The target is a putative toxin-antitoxin system antitoxin component of the TIGR02293 family, from Pseudomonas.

Target sequence: MIDQVEEGLHIPYLSSAFLSMLDARSDWLTISTLIREGIPSSFFDELGLLVGLSPAALGRLLKIKASKRLRWDKAGFLNPTDGDYLYRQAIALNNALGLFEGNRLATCEWLTSPAAALGHKTPAELLSTFVGIDLVEAFIWRIEHGVTA

Starting binder: SEEERRRIAAEIRKTAFQIFKLGKQGDSQLDRVAEKLEEIKALVEKMGDKESIKEAEELLKLQKKAKKNPGLREEFRINVRKFAIALFSEYSQ

Every structure and every binding outcome described here is a computer prediction; none has been measured.

**Round 1: Phe17 to Leu**

Q: Compare the Phe17 to Leu variant with the starting binder, the first parent. Which is predicted to bind the target more tightly?

A: The Phe17 to Leu variant, by a large predicted margin, so it becomes the parent. Position 17 is in the binder's helix 1. The old Phe lies against His145 and Gly146 of the target; the new Leu keeps Gly146 and exchanges His145 for Ile143. Other binder residues shift too. Phe20 now also reaches the target's Ile143, while Ile78 and Arg81 both meet its Phe100. In return, Arg13 lets go of Thr148 and Phe88 of Gly146. A likely reason is that the smaller, aliphatic Leu suits the greasy Ile143 better than the bulky ring did.

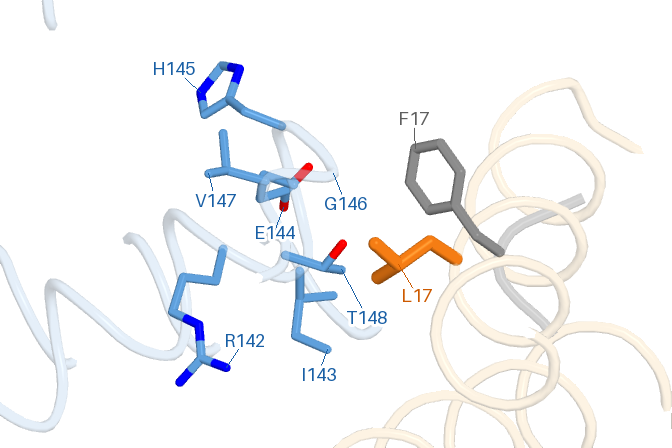
Phe17 to Leu, with the old side chain in gray, the new one in orange and target residues, including Ile143, His145 and Gly146, in blue. The close-ups each come from a single predicted structure, whose polar contacts are dashed; the text goes by what most predictions agree on, which may be fewer bonds.

**Round 2: Leu17 to Ser, Arg77 to Tyr, Ile78 to Leu**

Q: True or false: making these three mutations together would cost the binder some of its predicted binding to the target.

A: True; the predicted loss is large, and the parent stays. In helix 1, Leu17 gives up its greasy contact with the target's Ile143 and Gly146, and Ser17 instead hydrogen-bonds to the backbone of those two residues. In helix 4, Arg77 has a salt bridge with the target's Glu101, and Tyr77 has no lasting contact at all. Leu78 keeps Asn103 but loses Phe100. New touches from Lys21 to His145 and from Lys24 to Glu101 don't make up for this. Losing a positive charge opposite Glu101 probably hurts, but the round cannot divide the blame among the three.

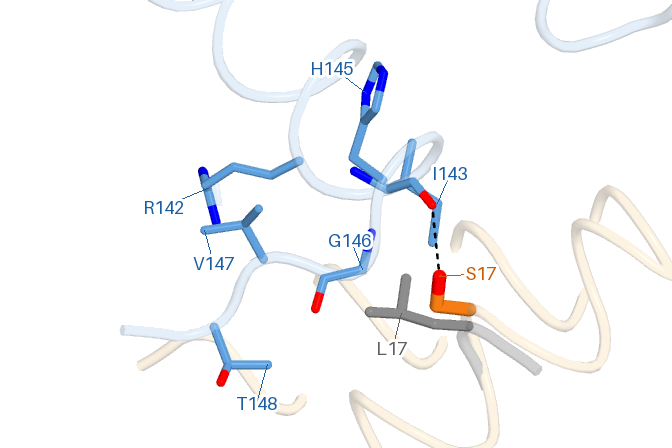
Leu17 to Ser, shown beside target residues including Ile143, Gly146 and Val147.

**Round 3: Lys21 to Ser**

Q: Will the target be bound less tightly after Lys21 to Ser?

A: No, about equally tightly, according to the prediction. The parent is unchanged, so Lys21 stays. This helix 1 residue only grazes the target's Glu144 and His145, and the shorter Ser21 makes no lasting contact. With so little contact to begin with, there is presumably little to lose.

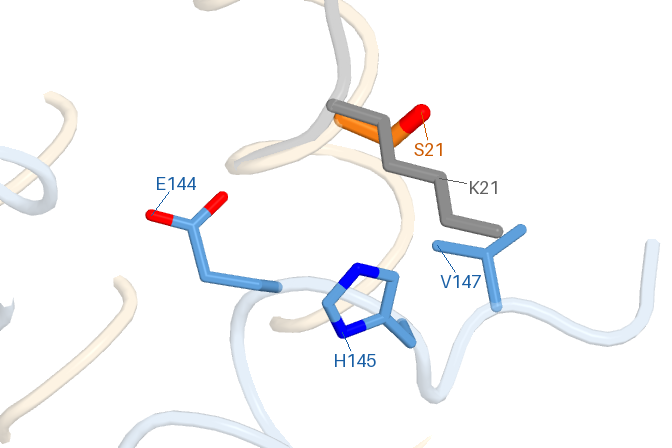
Lys21 to Ser, with the target's Glu144, His145 and Val147.

**Round 4: Phe20 to Leu, Lys24 to Gly, Ile78 to Glu**

Q: Compare the variant carrying these three mutations with the parent: which is predicted to bind more tightly?

A: The parent does, by a wide predicted margin, and it stays in place. In the parent, helix 1 supplies Phe20, which lies against Leu99, Ile143 and Glu144 of the target, and Lys24, which forms a salt bridge with Glu144. Helix 4 supplies Ile78, which touches Phe100 and Asn103. In the variant, Leu20 meets Phe100 and Ala106 instead, while Gly24 and Glu78 hold nothing lasting. The binder also sits differently on the target, so the contacts cannot be matched one for one. Gly has no side chain to offer Glu144, which may be part of the cost, but the three changes are not separated.

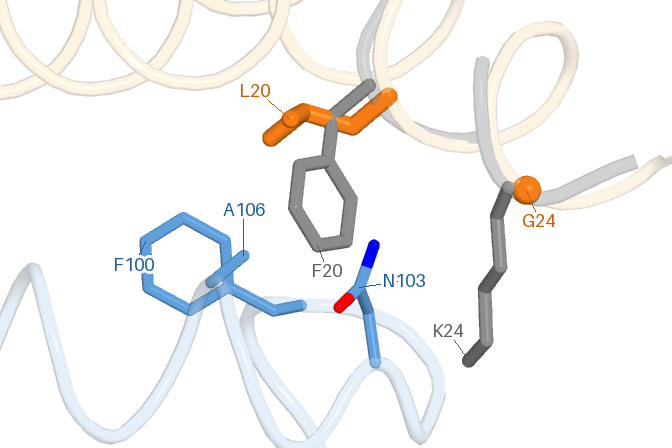
Phe20 to Leu and Lys24 to Gly, with the old binder laid onto the new pose, near the target's Phe100, Asn103 and Ala106.

**Round 5: Lys14 to Glu**

Q: True or false: Lys14 to Glu would cost the binder some of its predicted binding.

A: False; predicted binding is retained, with no clear gain either, so the parent keeps Lys14. Lys14, in helix 1, has no lasting contact with the target. Glu14 comes to rest against Thr148, while Leu17 adds Val147 and Ile78 adds Glu101. These extra contacts look favorable on paper, yet the predicted outcome hardly moves, and the contacts do not explain why.

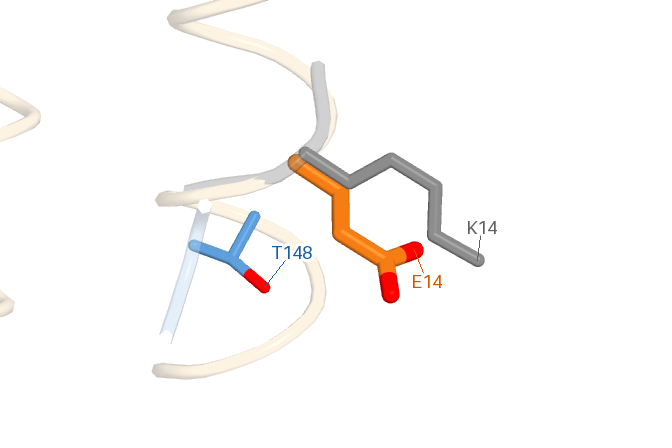
Lys14 to Glu, with the target's Thr148.

**Round 6: Lys24 to Tyr, Arg77 to Glu, Ile78 to Leu**

Q: Will the target be bound less tightly after these three mutations?

A: Yes, far less tightly, by prediction, and the parent stays. In the parent, Lys24 pairs with the target's Glu144, Arg77 pairs with Glu101, and Ile78 lies against Phe100 and Asn103. For the variant, the prediction does not settle on a trustworthy arrangement, so its new contacts cannot be read. One plausible factor is charge: Glu77 would put a negative group where the parent's Arg77 meets the negative Glu101. The other two mutations may contribute as well.

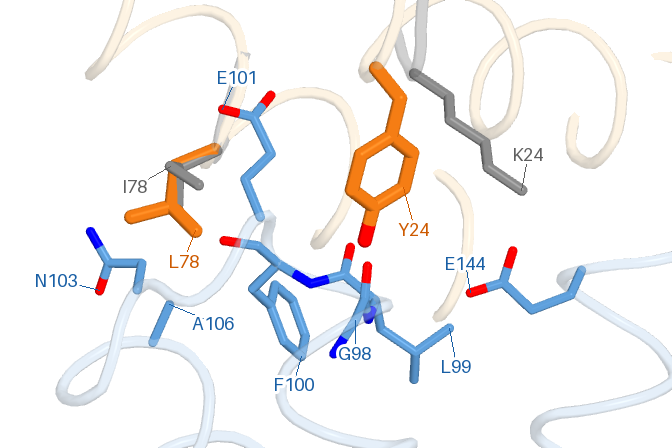
Lys24 to Tyr and Ile78 to Leu, with the variant laid onto the earlier design's pose, near target residues including Phe100, Glu101 and Glu144.

**Round 7: Leu17 to Tyr**

Q: Compare the Leu17 to Tyr variant with the parent: which is predicted to bind the target more tightly?

A: The parent, by a large predicted margin; Leu17 stays. Here a single mutation carries the whole effect. Tyr17 loses the target's Ile143, keeps Gly146, adds His145 and hydrogen-bonds to the backbone of Glu144. Arg13 regains Thr148 and Phe88 regains Gly146, but helix 4 pays: Ile78 loses Phe100, Arg81 loses Leu99 and Ile85 loses Phe139. The larger, more polar Tyr probably fits poorly here, and one new hydrogen bond does not offset that.

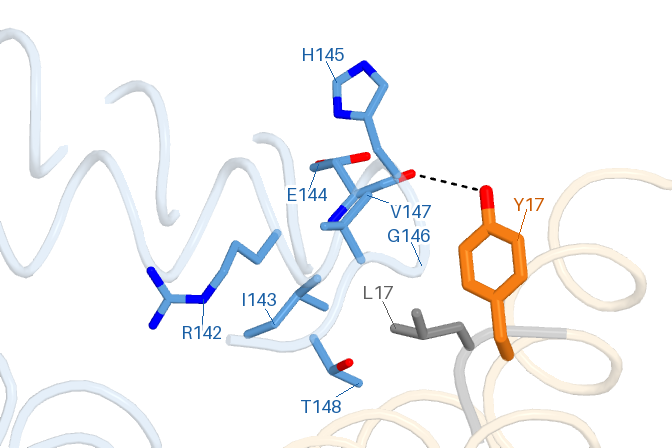
Leu17 to Tyr, with target residues including Ile143, Glu144, His145 and Gly146.

**Round 8: Leu17 to Ile, Lys24 to Arg, Arg81 to Gly**

Q: True or false: this trio would cost the binder some of its predicted binding to the target.

A: True; predicted binding is plainly weaker, and the parent stays. Ile17 keeps the target's Gly146 but not Ile143. Arg24 preserves the salt bridge with Glu144 and also touches Glu101. The biggest change in contacts is in helix 4, where Arg81 hydrogen-bonds to the backbone of Gly98 and Leu99, lies along Leu99, Phe100 and Glu101, and forms a salt bridge with Glu101. Gly81 has none of this. Losing that long, charged side chain is the likeliest cause, though the round does not isolate it.

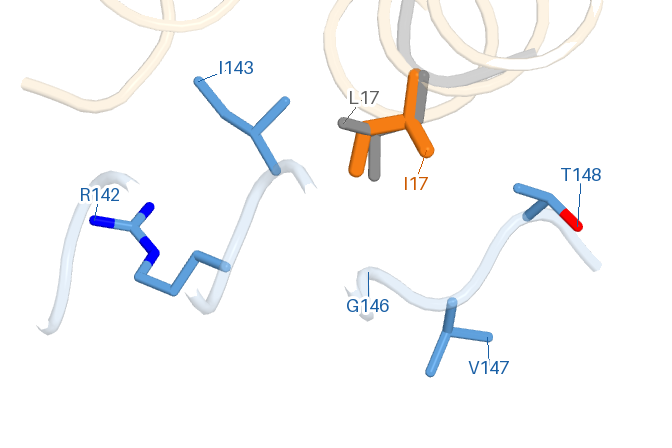
Leu17 to Ile, with target residues including Ile143, Gly146 and Val147.

**Round 9: Leu17 to Phe, Phe88 to Leu, Ser89 to Pro**

Q: Will the target be bound less tightly after these three mutations?

A: Yes, far less tightly, by prediction; the parent stays. Phe17 meets the target's Glu144, His145 and Gly146 but loses Ile143. In helix 4, Leu88 keeps Ile143 and drops Phe139 and Arg142, while Pro89 still touches Phe139 but no longer hydrogen-bonds to the backbone of Ala116 and Ala117. The whole binder shifts, and Lys24 loses its salt bridge with Glu144. Pro's side chain cannot make the hydrogen bonds that Ser's can, which may matter, but the mutations act together.

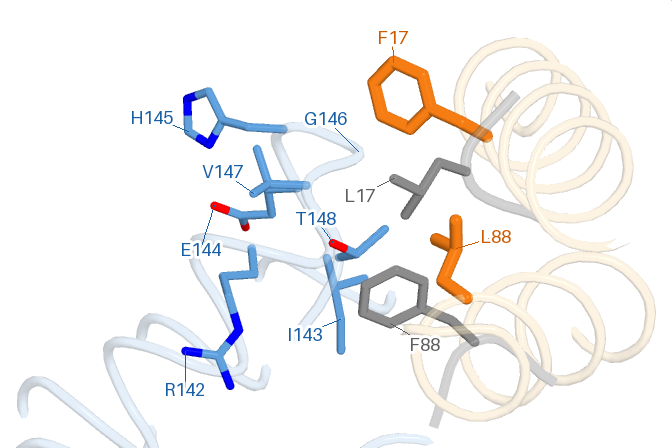
Leu17 to Phe and Phe88 to Leu, with target residues including Ile143, His145 and Gly146.

**Round 10: Leu17 to Arg, Phe20 to Glu, Phe88 to Ile**

Q: Compare this triple variant with the parent: which is predicted to bind more tightly?

A: The parent, by a large predicted margin, so nothing is carried forward. In the parent, all three side chains touch the target's Ile143; Phe20 also meets Leu99 and Glu144, and Phe88 meets Phe139 and Arg142. The variant yields no dependable placement, so its contacts remain unknown. Putting charged side chains at two greasy positions is a probable cause, with the share of each mutation unresolved.

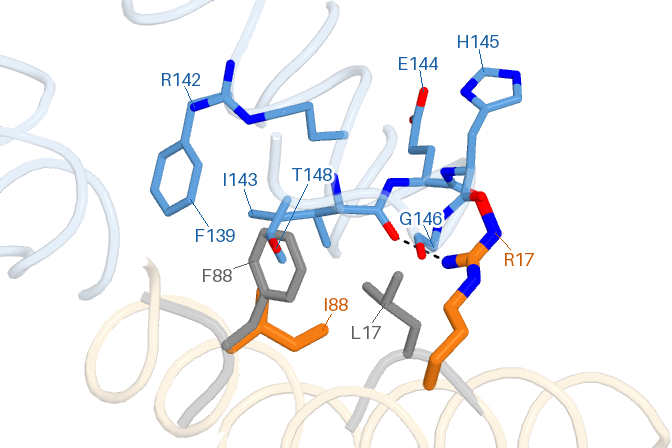
Leu17 to Arg and Phe88 to Ile, with target residues including Phe139, Arg142, Ile143 and Gly146.

**Round 11: Phe20 to Lys, Ile78 to Val, Ser89 to Val**

Q: True or false: these mutations would cost the binder some of its predicted binding.

A: True, and the predicted loss is large; the parent stays. Lys20 forms a salt bridge with the target's Glu144, but Lys24 loses its own with the same residue, and Arg77 loses the one with Glu101. Val78 keeps Asn103 without Phe100. Val89 touches Phe139 and Ile143 but gives up Ser89's hydrogen bonds to the backbone of Ala116 and Ala117. The binder shifts as well. The new charge at position 20 seems to replace an existing pairing rather than add one, though no single mutation can be blamed.

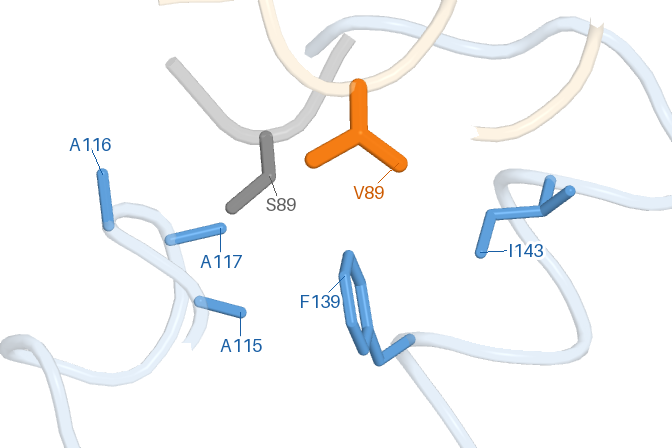
Ser89 to Val, with target residues including Ala116, Ala117, Phe139 and Ile143.

**Round 12: Arg13 to Leu**

Q: Will the target be bound less tightly after Arg13 to Leu?

A: Yes, less tightly, by a plain predicted margin, and Arg13 stays. In the parent, this helix 1 residue has no lasting contact with the target, while Leu13 settles against Thr148. Meanwhile, in helix 4, Ile78 loses Phe100 and Arg81 loses Leu99. The gain at the edge is probably worth less than those losses.

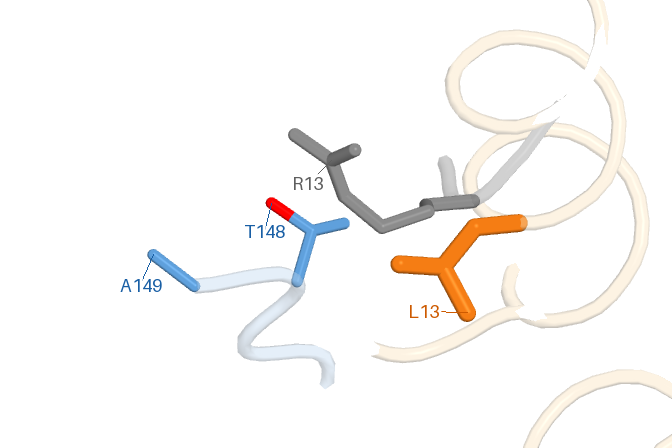
Arg13 to Leu, with the target's Thr148 and Ala149.

**Round 13: Glu74 to Lys**

Q: Compare the Glu74 to Lys variant with the parent: which is predicted to bind the target more tightly?

A: Neither; they look equivalent, and the parent keeps Glu74. At this helix 4 position, Glu only brushes the target's Asn103 and Lys only brushes its Glu7. Nearby, Ile78 swaps Asn103 for Glu101. Reversing the charge probably matters little where contact is so faint.

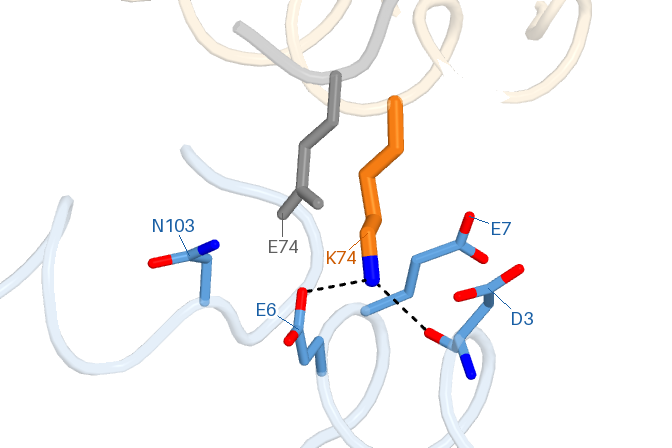
Glu74 to Lys, with the target's Asp3, Glu6, Glu7 and Asn103.

**Round 14: Ile53 to Val**

Q: True or false: Ile53 to Val would cost the binder some of its predicted binding.

A: False; predicted binding is retained, and the parent stays as it is. Position 53 is in helix 3, and neither side chain has lasting contact with the target. The two are also close in size and equally greasy, so a small effect is unsurprising.

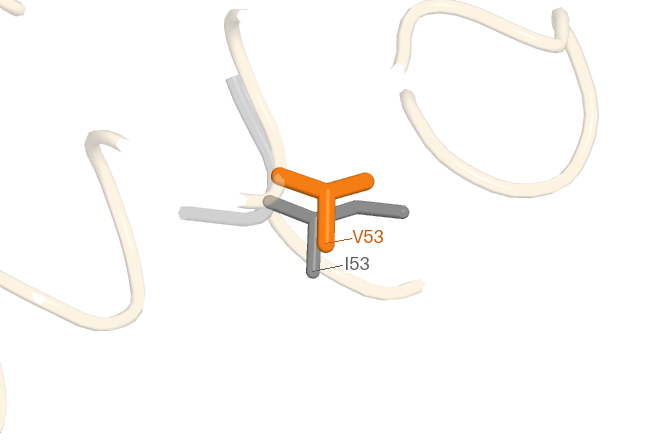
Ile53 to Val, with no target residue close enough to be drawn.

**Round 15: Lys21 to Ser, Gly23 to Leu, Phe88 to Tyr**

Q: Will the target be bound less tightly after these three mutations?

A: No, more tightly, by a plain predicted margin, and all three join Leu17 in the new parent. Ser21 now rests against the target's Val147. Leu23 has no lasting contact, where Gly23 only skimmed Glu101. Tyr88 keeps Phe139 and Ile143 but loses Arg142. Lys24 adds a hydrogen bond to the backbone of Glu144, and Ile78 adds Glu101. Lys21 to Ser made no difference alone in round 3, so the gain probably depends on the other two mutations or on the combination; the contacts do not say which.

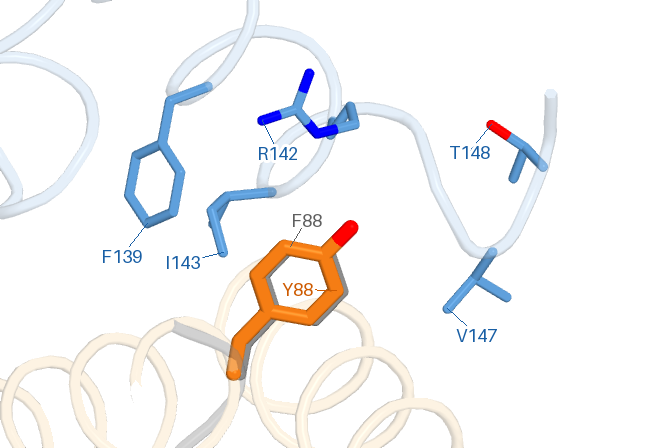
Phe88 to Tyr, with target residues including Phe139, Arg142, Ile143 and Val147.

**What this target wants from a binder**

The best design overall is the round 15 variant, which differs from the start by Phe17 to Leu, Lys21 to Ser, Gly23 to Leu and Phe88 to Tyr. It is predicted to bind far more tightly than the starting binder.

Final binder: SEEERRRIAAEIRKTALQIFSLLKQGDSQLDRVAEKLEEIKALVEKMGDKESIKEAEELLKLQKKAKKNPGLREEFRINVRKFAIALYSEYSQ

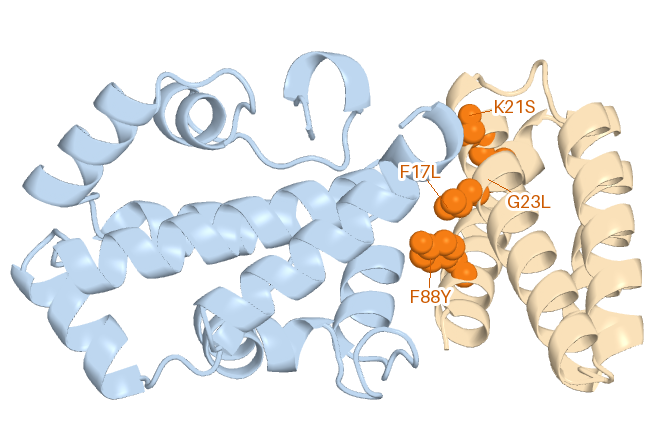
The whole final complex, with the target in pale blue, the binder in pale orange and the side chains that differ from the start as orange spheres.

The predictions favor a binder that uses helices 1 and 4 to cover a greasy patch on the target, built around Leu99, Phe100, Phe139 and Ile143, while answering the acidic residues around it.

Position 17 gives the clearest lesson. Leu is favored over both Phe and Tyr in single changes, and Ser, Ile, Phe and Arg all appear only in weaker combinations. At position 20, Phe looks worth keeping: Leu, Glu and Lys each came with large predicted losses, though never alone. Ile78 likewise outlasts Leu, Val and Glu, again only in mixed rounds. Position 88 seems to want an aromatic ring, since Tyr belongs to the favored combination while Leu and Ile belong to poor ones.

The acidic residues call for positive partners: Lys24 for Glu144, Arg77 and Arg81 for Glu101, and Lys82 for Glu109. Replacements at 24, 77 and 81 were tried only in losing groups, and one of those kept the charge at 24, so the support is suggestive. Lys82 and Ile85, which touches much of the greasy patch, were never varied. Ser89 offers small, polar hydrogen bonding to the backbone of Ala116 and Ala117, and both groups that replaced it fared badly.

What to avoid, then, is bulk or charge at 17, negative charge facing Glu101 or Glu144, and the loss of helix 4's hold on Leu99 and Phe100. Contact with Thr148 is no reliable sign of improvement: Leu13 gained it and was predicted weaker, and Glu14 gained it without benefit. Positions 14, 53 and 74 tolerated the single changes tried, so they are the freer places to adjust other properties.